The target is a cupin from Actinomycetes.

Target sequence: MTGHHDPVALPGLAAELLAEARRQDSRRAARTVASRSSQRATVIALAEGADLGKHDAPPAATLQVLSGKARLETADQAWELGSGDLLPIPPERHGLHAVTDTVVLLTVALR

Starting minibinder sequence: GKEEKEKLAKEFKKALKRAEEKQKNSKNPFVENGIAYYRSKLERALKSKDYSEITINDVKAAAYYAQVQ

Backbone model:
């Protein structure tokens, strides 16, 4: 980490993205807040009922729920997740459904 | 062998470049992060000239991202 990076105020960003998600036909909005050769981190807001399909999903991820309730699904399993939960996901396709308005932090290992 | 893996790496590179072009304006964070993962994998292999970890599934994944809307 170098001095070129500012901290990200996640509660404020989450609120901003959720408001934007509610205005989108897709019912979602996102912002990548860290992007390095070995790691990406993206804040994702999903208005209630929104989906990110498992066929689109990146491998090798962790998912932290910043607020709301969501369901994460793989081919064999599903998890009901709430605010404060962190799910380290095995490397396989996964989808995400917002049970309520939800904001998550997706972190992906690139190596 | 090694020649087979080099051919897979060429196919992977081609498919991934197409996916990146098709998805350059994508607002889907799963697609964006998936492409980033495979780009990183390809770049590491190119830099090391070690293609042993590249498989047909990498090519298929890149081809999928080129087709997704």
């Amino acid at each position: 980490m170098t001095g070129h990076h500012d901290p990200v105020a996640l509660p404020g960003l989450a609120a901003e993205l959720l408001a934007e998600a509610r205005r989108q036909d897709s019912r979602r909005a996102a912002r990548t807040v860290a992007s390095r050769s070995s790691q990406r981190a993206t804040v994702i807001a999903l208005a209630e009922g929104a989906d990110l399909g498992k066929h689109d999903a990146p491998p090798a991820a962790t998912l932290q729920v910043l607020s709301g309730k969501a369901r994460l699904e793989t081919a064999d399993q599903a998890w009901e997740l709430g605010s404060g939960d962190l799910l380290p996901i095995p490397p396989e396709r996964h989808g995400l459904h917002a049970v309520t308005d939800t904001v998550v932090l997706l972190t992906v290992a690139l190596r | 062998g090694k020649e087979e893996k080099e051919k897979l790496a060429k196919e992977f590179k081609k498919a991934l470049k197409r996916a990146e072009e098709k998805q350059k304006n994508s607002k889907n964070p799963f697609v964006e992060n998936g492409i980033a993962y495979y780009r990183s994998k390809l770049e590491r292999a190119l830099k090391s000239k070690d293609y042993s970890e590249i498989t047909i599934n990498d090519v298929k994944a890149a081809a999928y991202y080129a087709q997704v809307q």

All structures and binding effects described here are computed, not measured at the bench.

The first mutant is p.Phe30Lys/p.Glu32Lys/p.Asn33Ala/p.Gly34Ala. In the starting binder, Phe30 rests on a target patch including Leu52, Pro58 and Leu106, Glu32 forms a salt bridge with target Arg40, Asn33 hydrogen-bonds to Arg40 and Thr42, and Gly34 grazes Pro58. The result is a large predicted loss, with no reliable binding mode. Lysines facing a greasy patch and an arginine are plausible causes, and the starting design remains the parent.

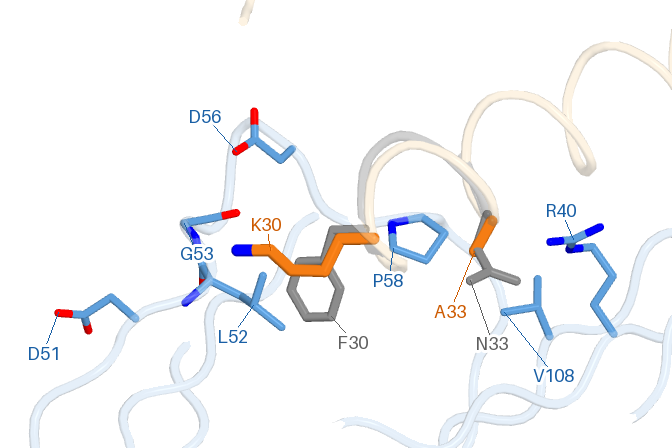
The p.Phe30Lys/p.Asn33Ala mutations on the parent's pose near target Arg40, Leu52 and Pro58, with old side chains gray, new ones orange and target residues blue. Here and below, any dashes link polar atoms that lie close in one sampled model; the description keeps to bonds found in a majority of the models.

In p.Asn33Ser/p.Val68Asp, the outgoing asparagine supplements its hydrogen bonds by packing against target Pro58, Leu106 and Val108, while the valine, in the binder's tail, only brushes target Asp56. The pair is expected to reduce affinity. Ser33 keeps only Arg40 and Val108 as partners, and neighbouring binder residues shed contacts, suggesting a looser fit in this background.

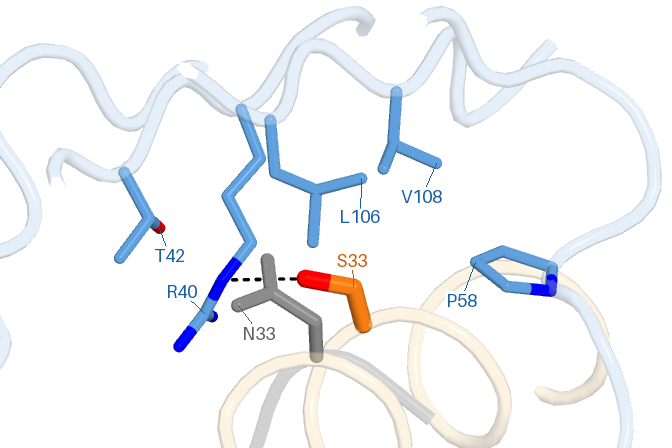
Binder p.Asn33Ser beside target Arg40, Thr42 and Val108.

Next comes p.Val31Ala/p.Glu32Arg/p.Ala36Leu/p.Tyr65Phe. Binder Val31 touches target Asp56, Glu32 and Ala36 meet target Arg40, and Tyr65 hydrogen-bonds to the target backbone at Asp56 and Ala57. A large loss is predicted, and the binder cannot be placed with confidence. Charge repulsion or crowding at Arg40 could contribute, as could removing the tyrosine hydroxyl.

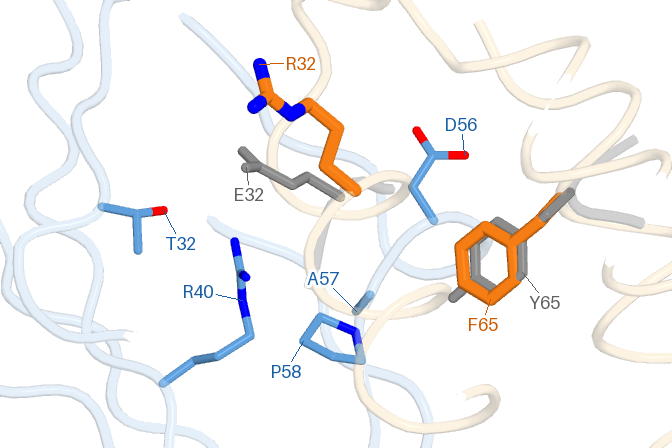
Binder p.Tyr65Phe/p.Glu32Arg overlaid on the parent's pose, near target Arg40, Asp56 and Ala57.

The mutant p.Phe12Leu/p.Ser40Ala changes a first-helix residue with no stable target contact and a second-helix serine that leans on target Leu110 and hydrogen-bonds to its backbone. It gives a predicted gain and becomes the parent. Ala40 keeps the packing without the hydrogen bond, and Leu12 stays off the interface. Alanine may stabilize the helix, but the contacts alone do not explain the gain.

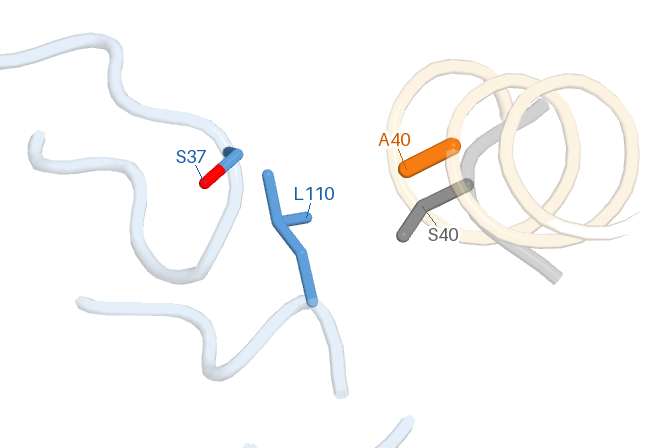
Binder p.Ser40Ala with target Ser37 and Leu110.

In p.Phe30Met/p.Ala66Lys, the phenylalanine sits near the start of the binder's second helix, contacting target Ile44, Leu52, His55, His94, Leu96 and Leu106 in this parent; Ala66, in the tail, has no regular partner. The mutations are expected to enhance affinity greatly, and both are carried forward. Met30 nestles among Leu52, His55, Leu96 and Leu106, while Lys66 makes no lasting contact. Other contacts shift, with binder Asn28 reaching target Leu52 and binder Tyr38 leaving target Pro59. A flexible hydrophobic chain may fit this pocket better than a rigid ring, although neither mutation is tested alone.

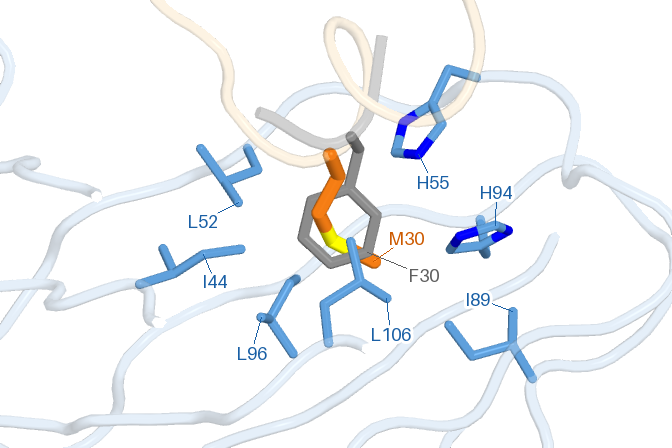
Binder p.Phe30Met among target Leu52, His55, Leu96 and Leu106.

Now consider p.Lys27Gly/p.Asn33Ser/p.Arg39Ile/p.Val68Asp. The backbone of Lys27 hydrogen-bonds to target Arg28, Asn33 bonds to target Arg40 and Thr42, Arg39 has no consistent partner, and Val68 lies along target Gly53, Lys54 and His55. A predicted gain makes this the new parent. Gly27 and Ser33 preserve those hydrogen bonds, and Asp68 forms a salt bridge with target Arg93. The tail also pairs backbone to backbone, binder Asp68 with target Lys54 and binder Lys66 with target Asp56, which may anchor it. The same mutations at 33 and 68 give a predicted loss in the starting design, so their effect apparently depends on the surrounding sequence.

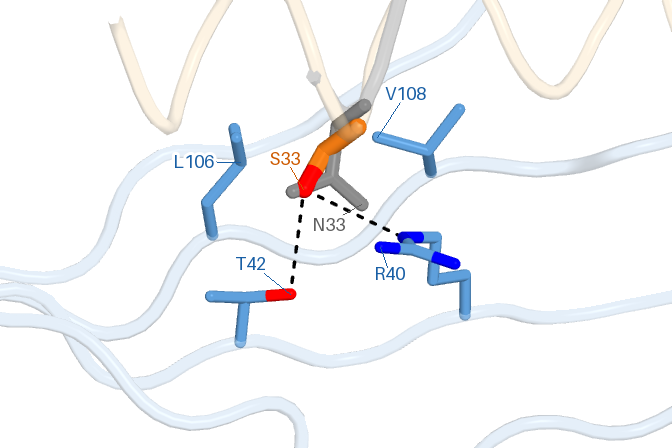
Binder p.Asn33Ser with target Arg40, Thr42, Leu106 and Val108.

With p.Glu32Pro/p.Gln67Met, both old residues make only glancing contacts: Glu32 with target Arg40, and Gln67 with target Lys54, His55 and Arg93. The predicted loss is large. Met67 settles against His55 and Pro32 still skims Arg40, so the contacts offer little explanation. Proline, lacking an amide hydrogen, may strain the helix that presents binder Met30 and Ser33.

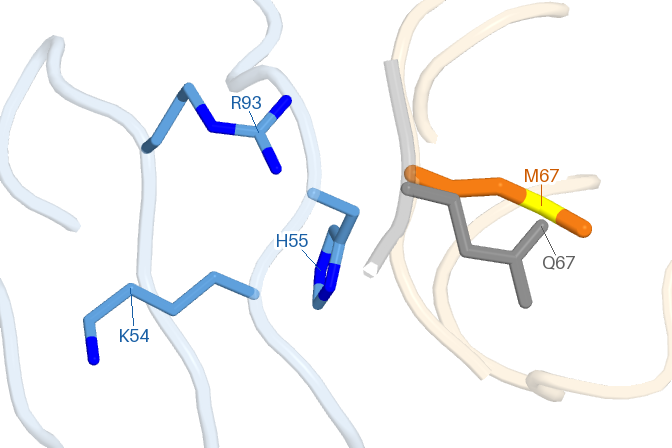
Binder p.Gln67Met near target Lys54, His55 and Arg93.

The mutant p.Asn28Gln/p.Tyr37Leu alters a loop asparagine that touches target Leu52 and hydrogen-bonds to His55, and a helical tyrosine lying across target Pro59 and Leu110. It is expected to reduce affinity sharply, and no convincing complex emerges. Glutamine's extra methylene may misplace the amide, while leucine may cover the nonpolar surface less well than a ring.

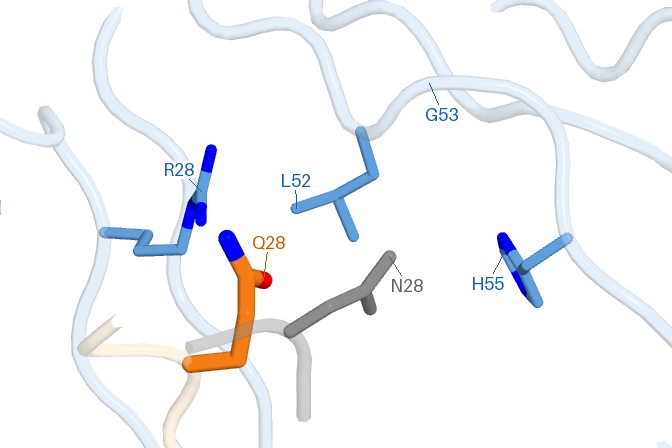
Binder p.Asn28Gln superimposed on the parent's pose, beside target Leu52 and His55.

In p.Pro29Leu/p.Glu32Asp, the proline opens the binder's second helix against target Arg28, Ala30 and Ile44, and the glutamate lies at the edge of target Arg40. Here the prediction is a large loss, with no dependable docking. Leucine may be too bulky for the proline's seat, and aspartate generally suits helices less well than glutamate.

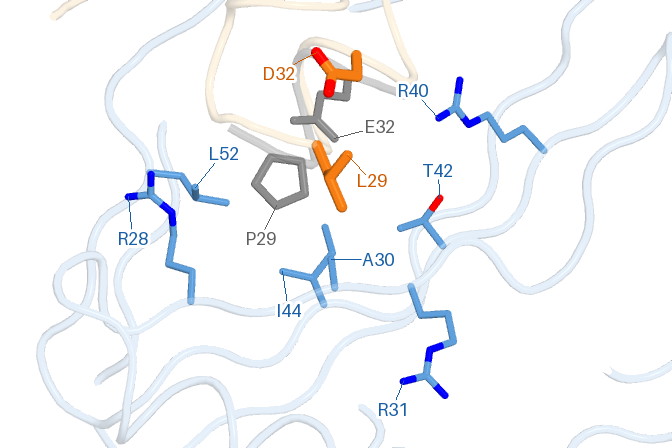
Binder p.Pro29Leu/p.Glu32Asp with target Arg28, Ala30, Arg40 and Ile44.

The pair p.Ser33Glu/p.Arg44Ile replaces the serine bonded to target Arg40 and Thr42, and an arginine that hydrogen-bonds to the backbone of target Leu110 while lying against Arg111. This brings a large predicted loss, even though Glu33 gains a salt bridge to Arg40. The serine's bond to Thr42 is gone, and Ile44 loses the Leu110 bond and scarcely reaches Arg111. Those losses, plus a carboxylate pressed against target Leu106, probably outweigh the ion pair.

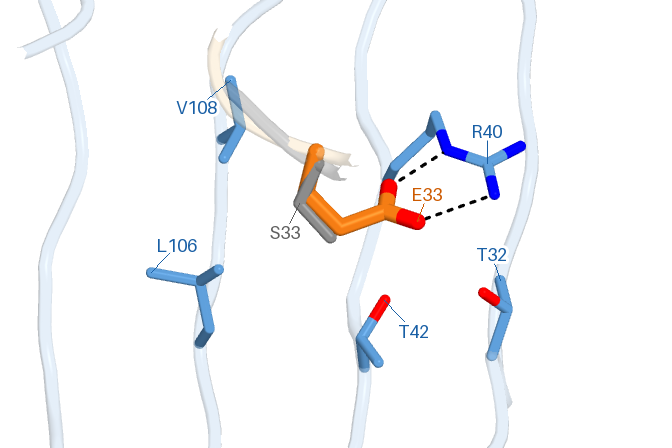
Binder p.Ser33Glu facing target Arg40, Thr42 and Leu106.

Next, p.Gln23Asp/p.Ser33Val changes a first-helix glutamine that just reaches target Arg40, along with the serine bonded to Arg40 and Thr42. Affinity is expected to be greatly reduced, and the binder's placement becomes uncertain. The likely problem is that valine lacks a hydroxyl and adds branched bulk, though Asp23 may share the blame.

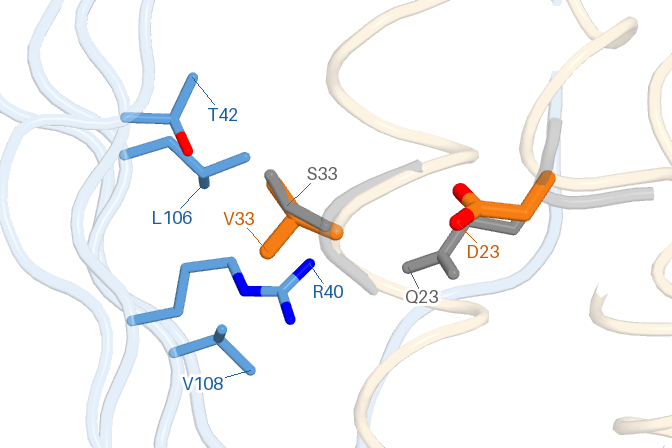
Binder p.Ser33Val/p.Gln23Asp near target Arg40, Thr42 and Val108.

The mutant p.Met30Lys/p.Glu32Lys/p.Ser33Ala/p.Lys66Leu involves the methionine in the target's leucine-lined pocket, the two binder residues facing target Arg40, and the lysine whose backbone pairs with target Asp56. A large predicted loss follows, without a well-defined complex. Burying a charge among leucines is probably costly, and alanine cannot supply the serine's side-chain hydrogen bonds.

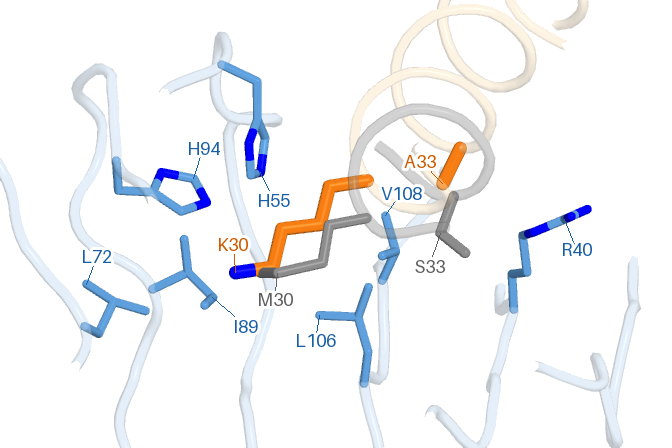
Binder p.Met30Lys/p.Ser33Ala laid over the parent's pose, near target Arg40, His55 and Leu106.

In p.Glu32Lys/p.Arg44Ala/p.Lys66Leu/p.Asp68Ile, the old residues respectively brush target Arg40, bond to the Leu110 backbone, pair with Asp56, and engage Lys54 and Arg93. Together the mutations are expected to reduce affinity severely. No trustworthy arrangement is found, perhaps because the arginine's hydrogen bond and the aspartate's salt bridge are removed at once.

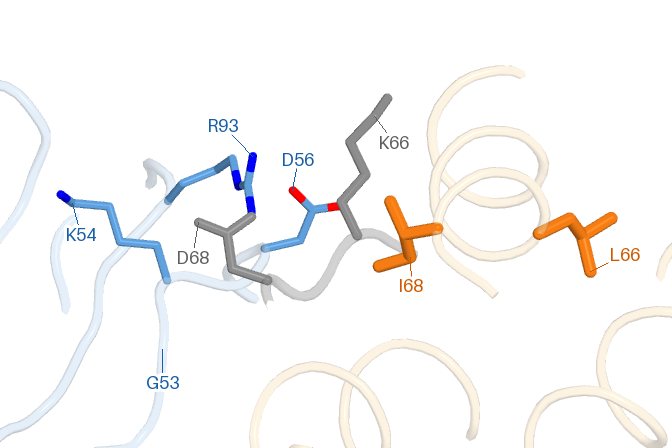
Binder p.Asp68Ile/p.Lys66Leu on the parent's pose, with target Lys54, Asp56 and Arg93.

For p.Met30Lys/p.Gly34Ala/p.Arg44Glu/p.Asp68Ile, the parent has Met30 in the pocket, Gly34 lightly touching target Pro58 and Val108, Arg44 at target Leu110 and Arg111, and Asp68 paired with target Arg93. The outcome is a large predicted loss, and the binding mode is unresolved. Glu44 might complement Arg111, but any benefit seems overwhelmed, plausibly by the pocket lysine and the missing tail carboxylate. The effect of a methyl at 34 cannot be separated out.

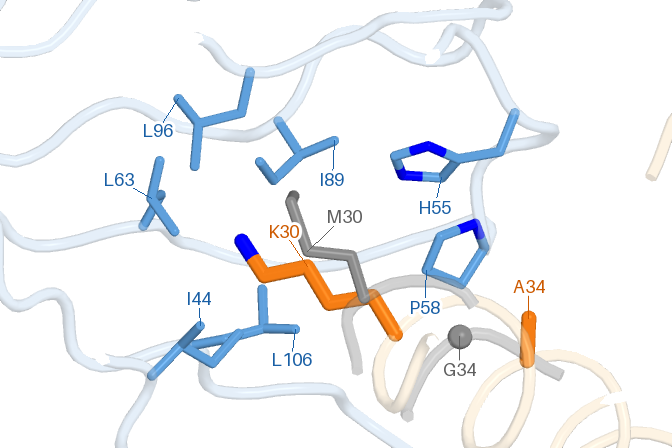
Binder p.Met30Lys/p.Gly34Ala mapped onto the parent's pose, among target His55, Pro58, Leu96 and Leu106.

With p.Glu32Ile/p.Tyr37Phe, the residues replaced are the glutamate skirting target Arg40 and the tyrosine covering target Pro59 and Leu110. This is a predicted loss. Phe37 keeps both contacts and adds target Arg111, while Ile32 remains marginal, so lost packing is not an evident cause. These positions may prefer some polarity.

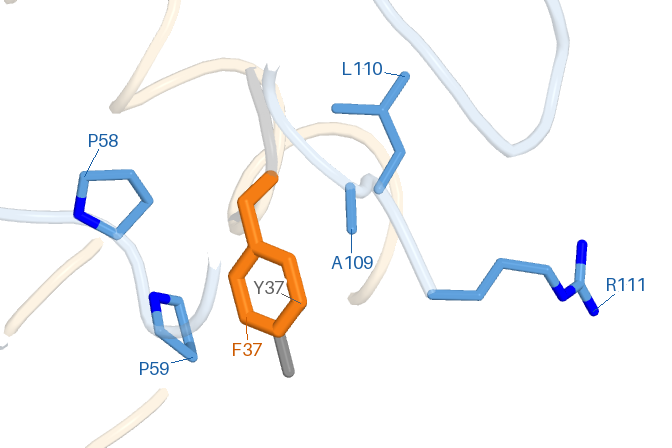
Binder p.Tyr37Phe against target Pro59, Leu110 and Arg111.

The mutant p.Asn28Val/p.Asp68Lys exchanges the asparagine bonded to target His55 and the aspartate bridged to target Arg93. It is expected to reduce affinity substantially, and the binder finds no clear seat. Valine cannot make the amide's hydrogen bond, and lysine would put a positive charge beside Arg93; either could be responsible.

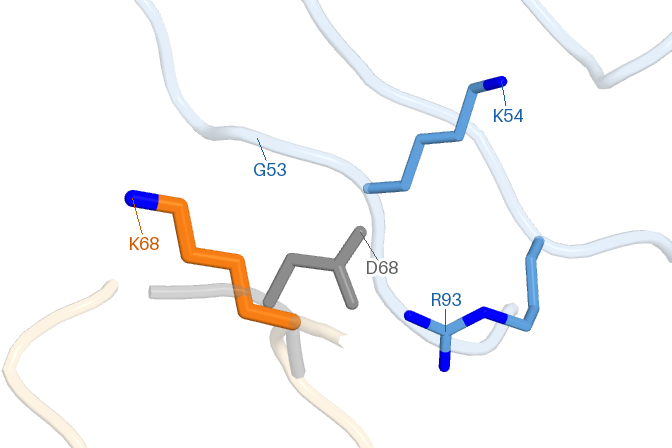
Binder p.Asp68Lys beside target Gly53, Lys54 and Arg93.

In p.Pro29Tyr/p.Tyr65Lys/p.Lys66Asn/p.Asp68Gln, the proline sits against target Arg28, Ala30 and Ile44, while the three tail residues hold target Asp56, Lys54 and Arg93. A large loss is predicted, with no credible bound structure. Tyrosine may crowd the start of the helix just as the tail gives up its aromatic packing and negative charge.

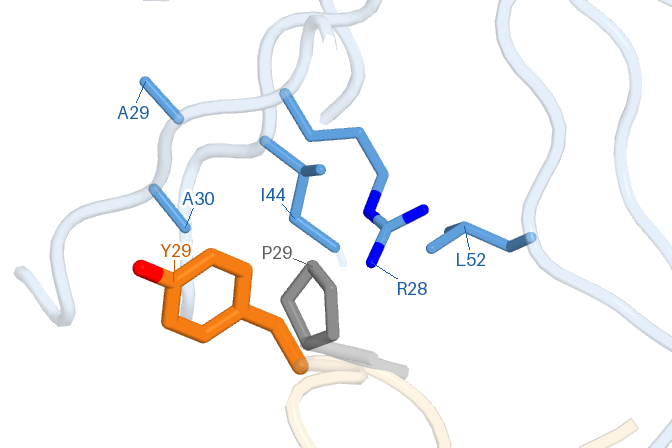
Binder p.Pro29Tyr near target Arg28, Ala30 and Ile44.

The best design overall is p.Phe12Leu/p.Lys27Gly/p.Phe30Met/p.Asn33Ser/p.Arg39Ile/p.Ser40Ala/p.Ala66Lys/p.Val68Asp, a large predicted gain over the start with a confidently modelled interface.

Final sequence: GKEEKEKLAKELKKALKRAEEKQKNSGNPMVESGIAYYIAKLERALKSKDYSEITINDVKAAAYYKQDQ

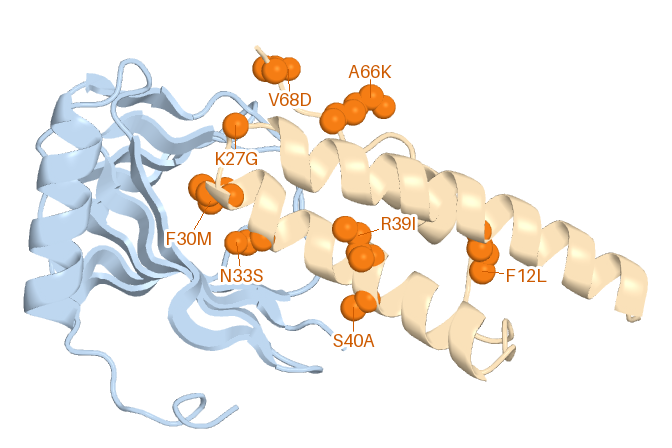
The final complex, with the target pale blue, the binder pale orange and side chains that differ from the start as orange spheres.

Against this cupin, the predictions favor an interface built around the start of the binder's second helix. That means a short amide at 28 for target His55, a compact proline at 29 against target Ala30 and Ile44, and a flexible hydrophobic methionine at 30 among target Leu52, Leu96 and Leu106. Position 33 suits a small, neutral hydrogen-bonding residue for target Arg40 and Thr42, serine in the final background.

Farther along, they favor tyrosine at 37 over target Pro59 and Leu110, and arginine at 44 reaching the Leu110 backbone. In the preferred tail, Tyr65 and the backbone of Lys66 hold target Asp56, while an aspartate at 68 pairs its backbone with target Lys54 and its charge with target Arg93.

They disfavor lysine at 30, bulky replacements at 29, proline or positive charge at 32, alanine, valine or glutamate at 33, and giving up the polar contacts at 28, 44 and 68. Because every mutant carries several mutations, each of these preferences is an inference from combinations.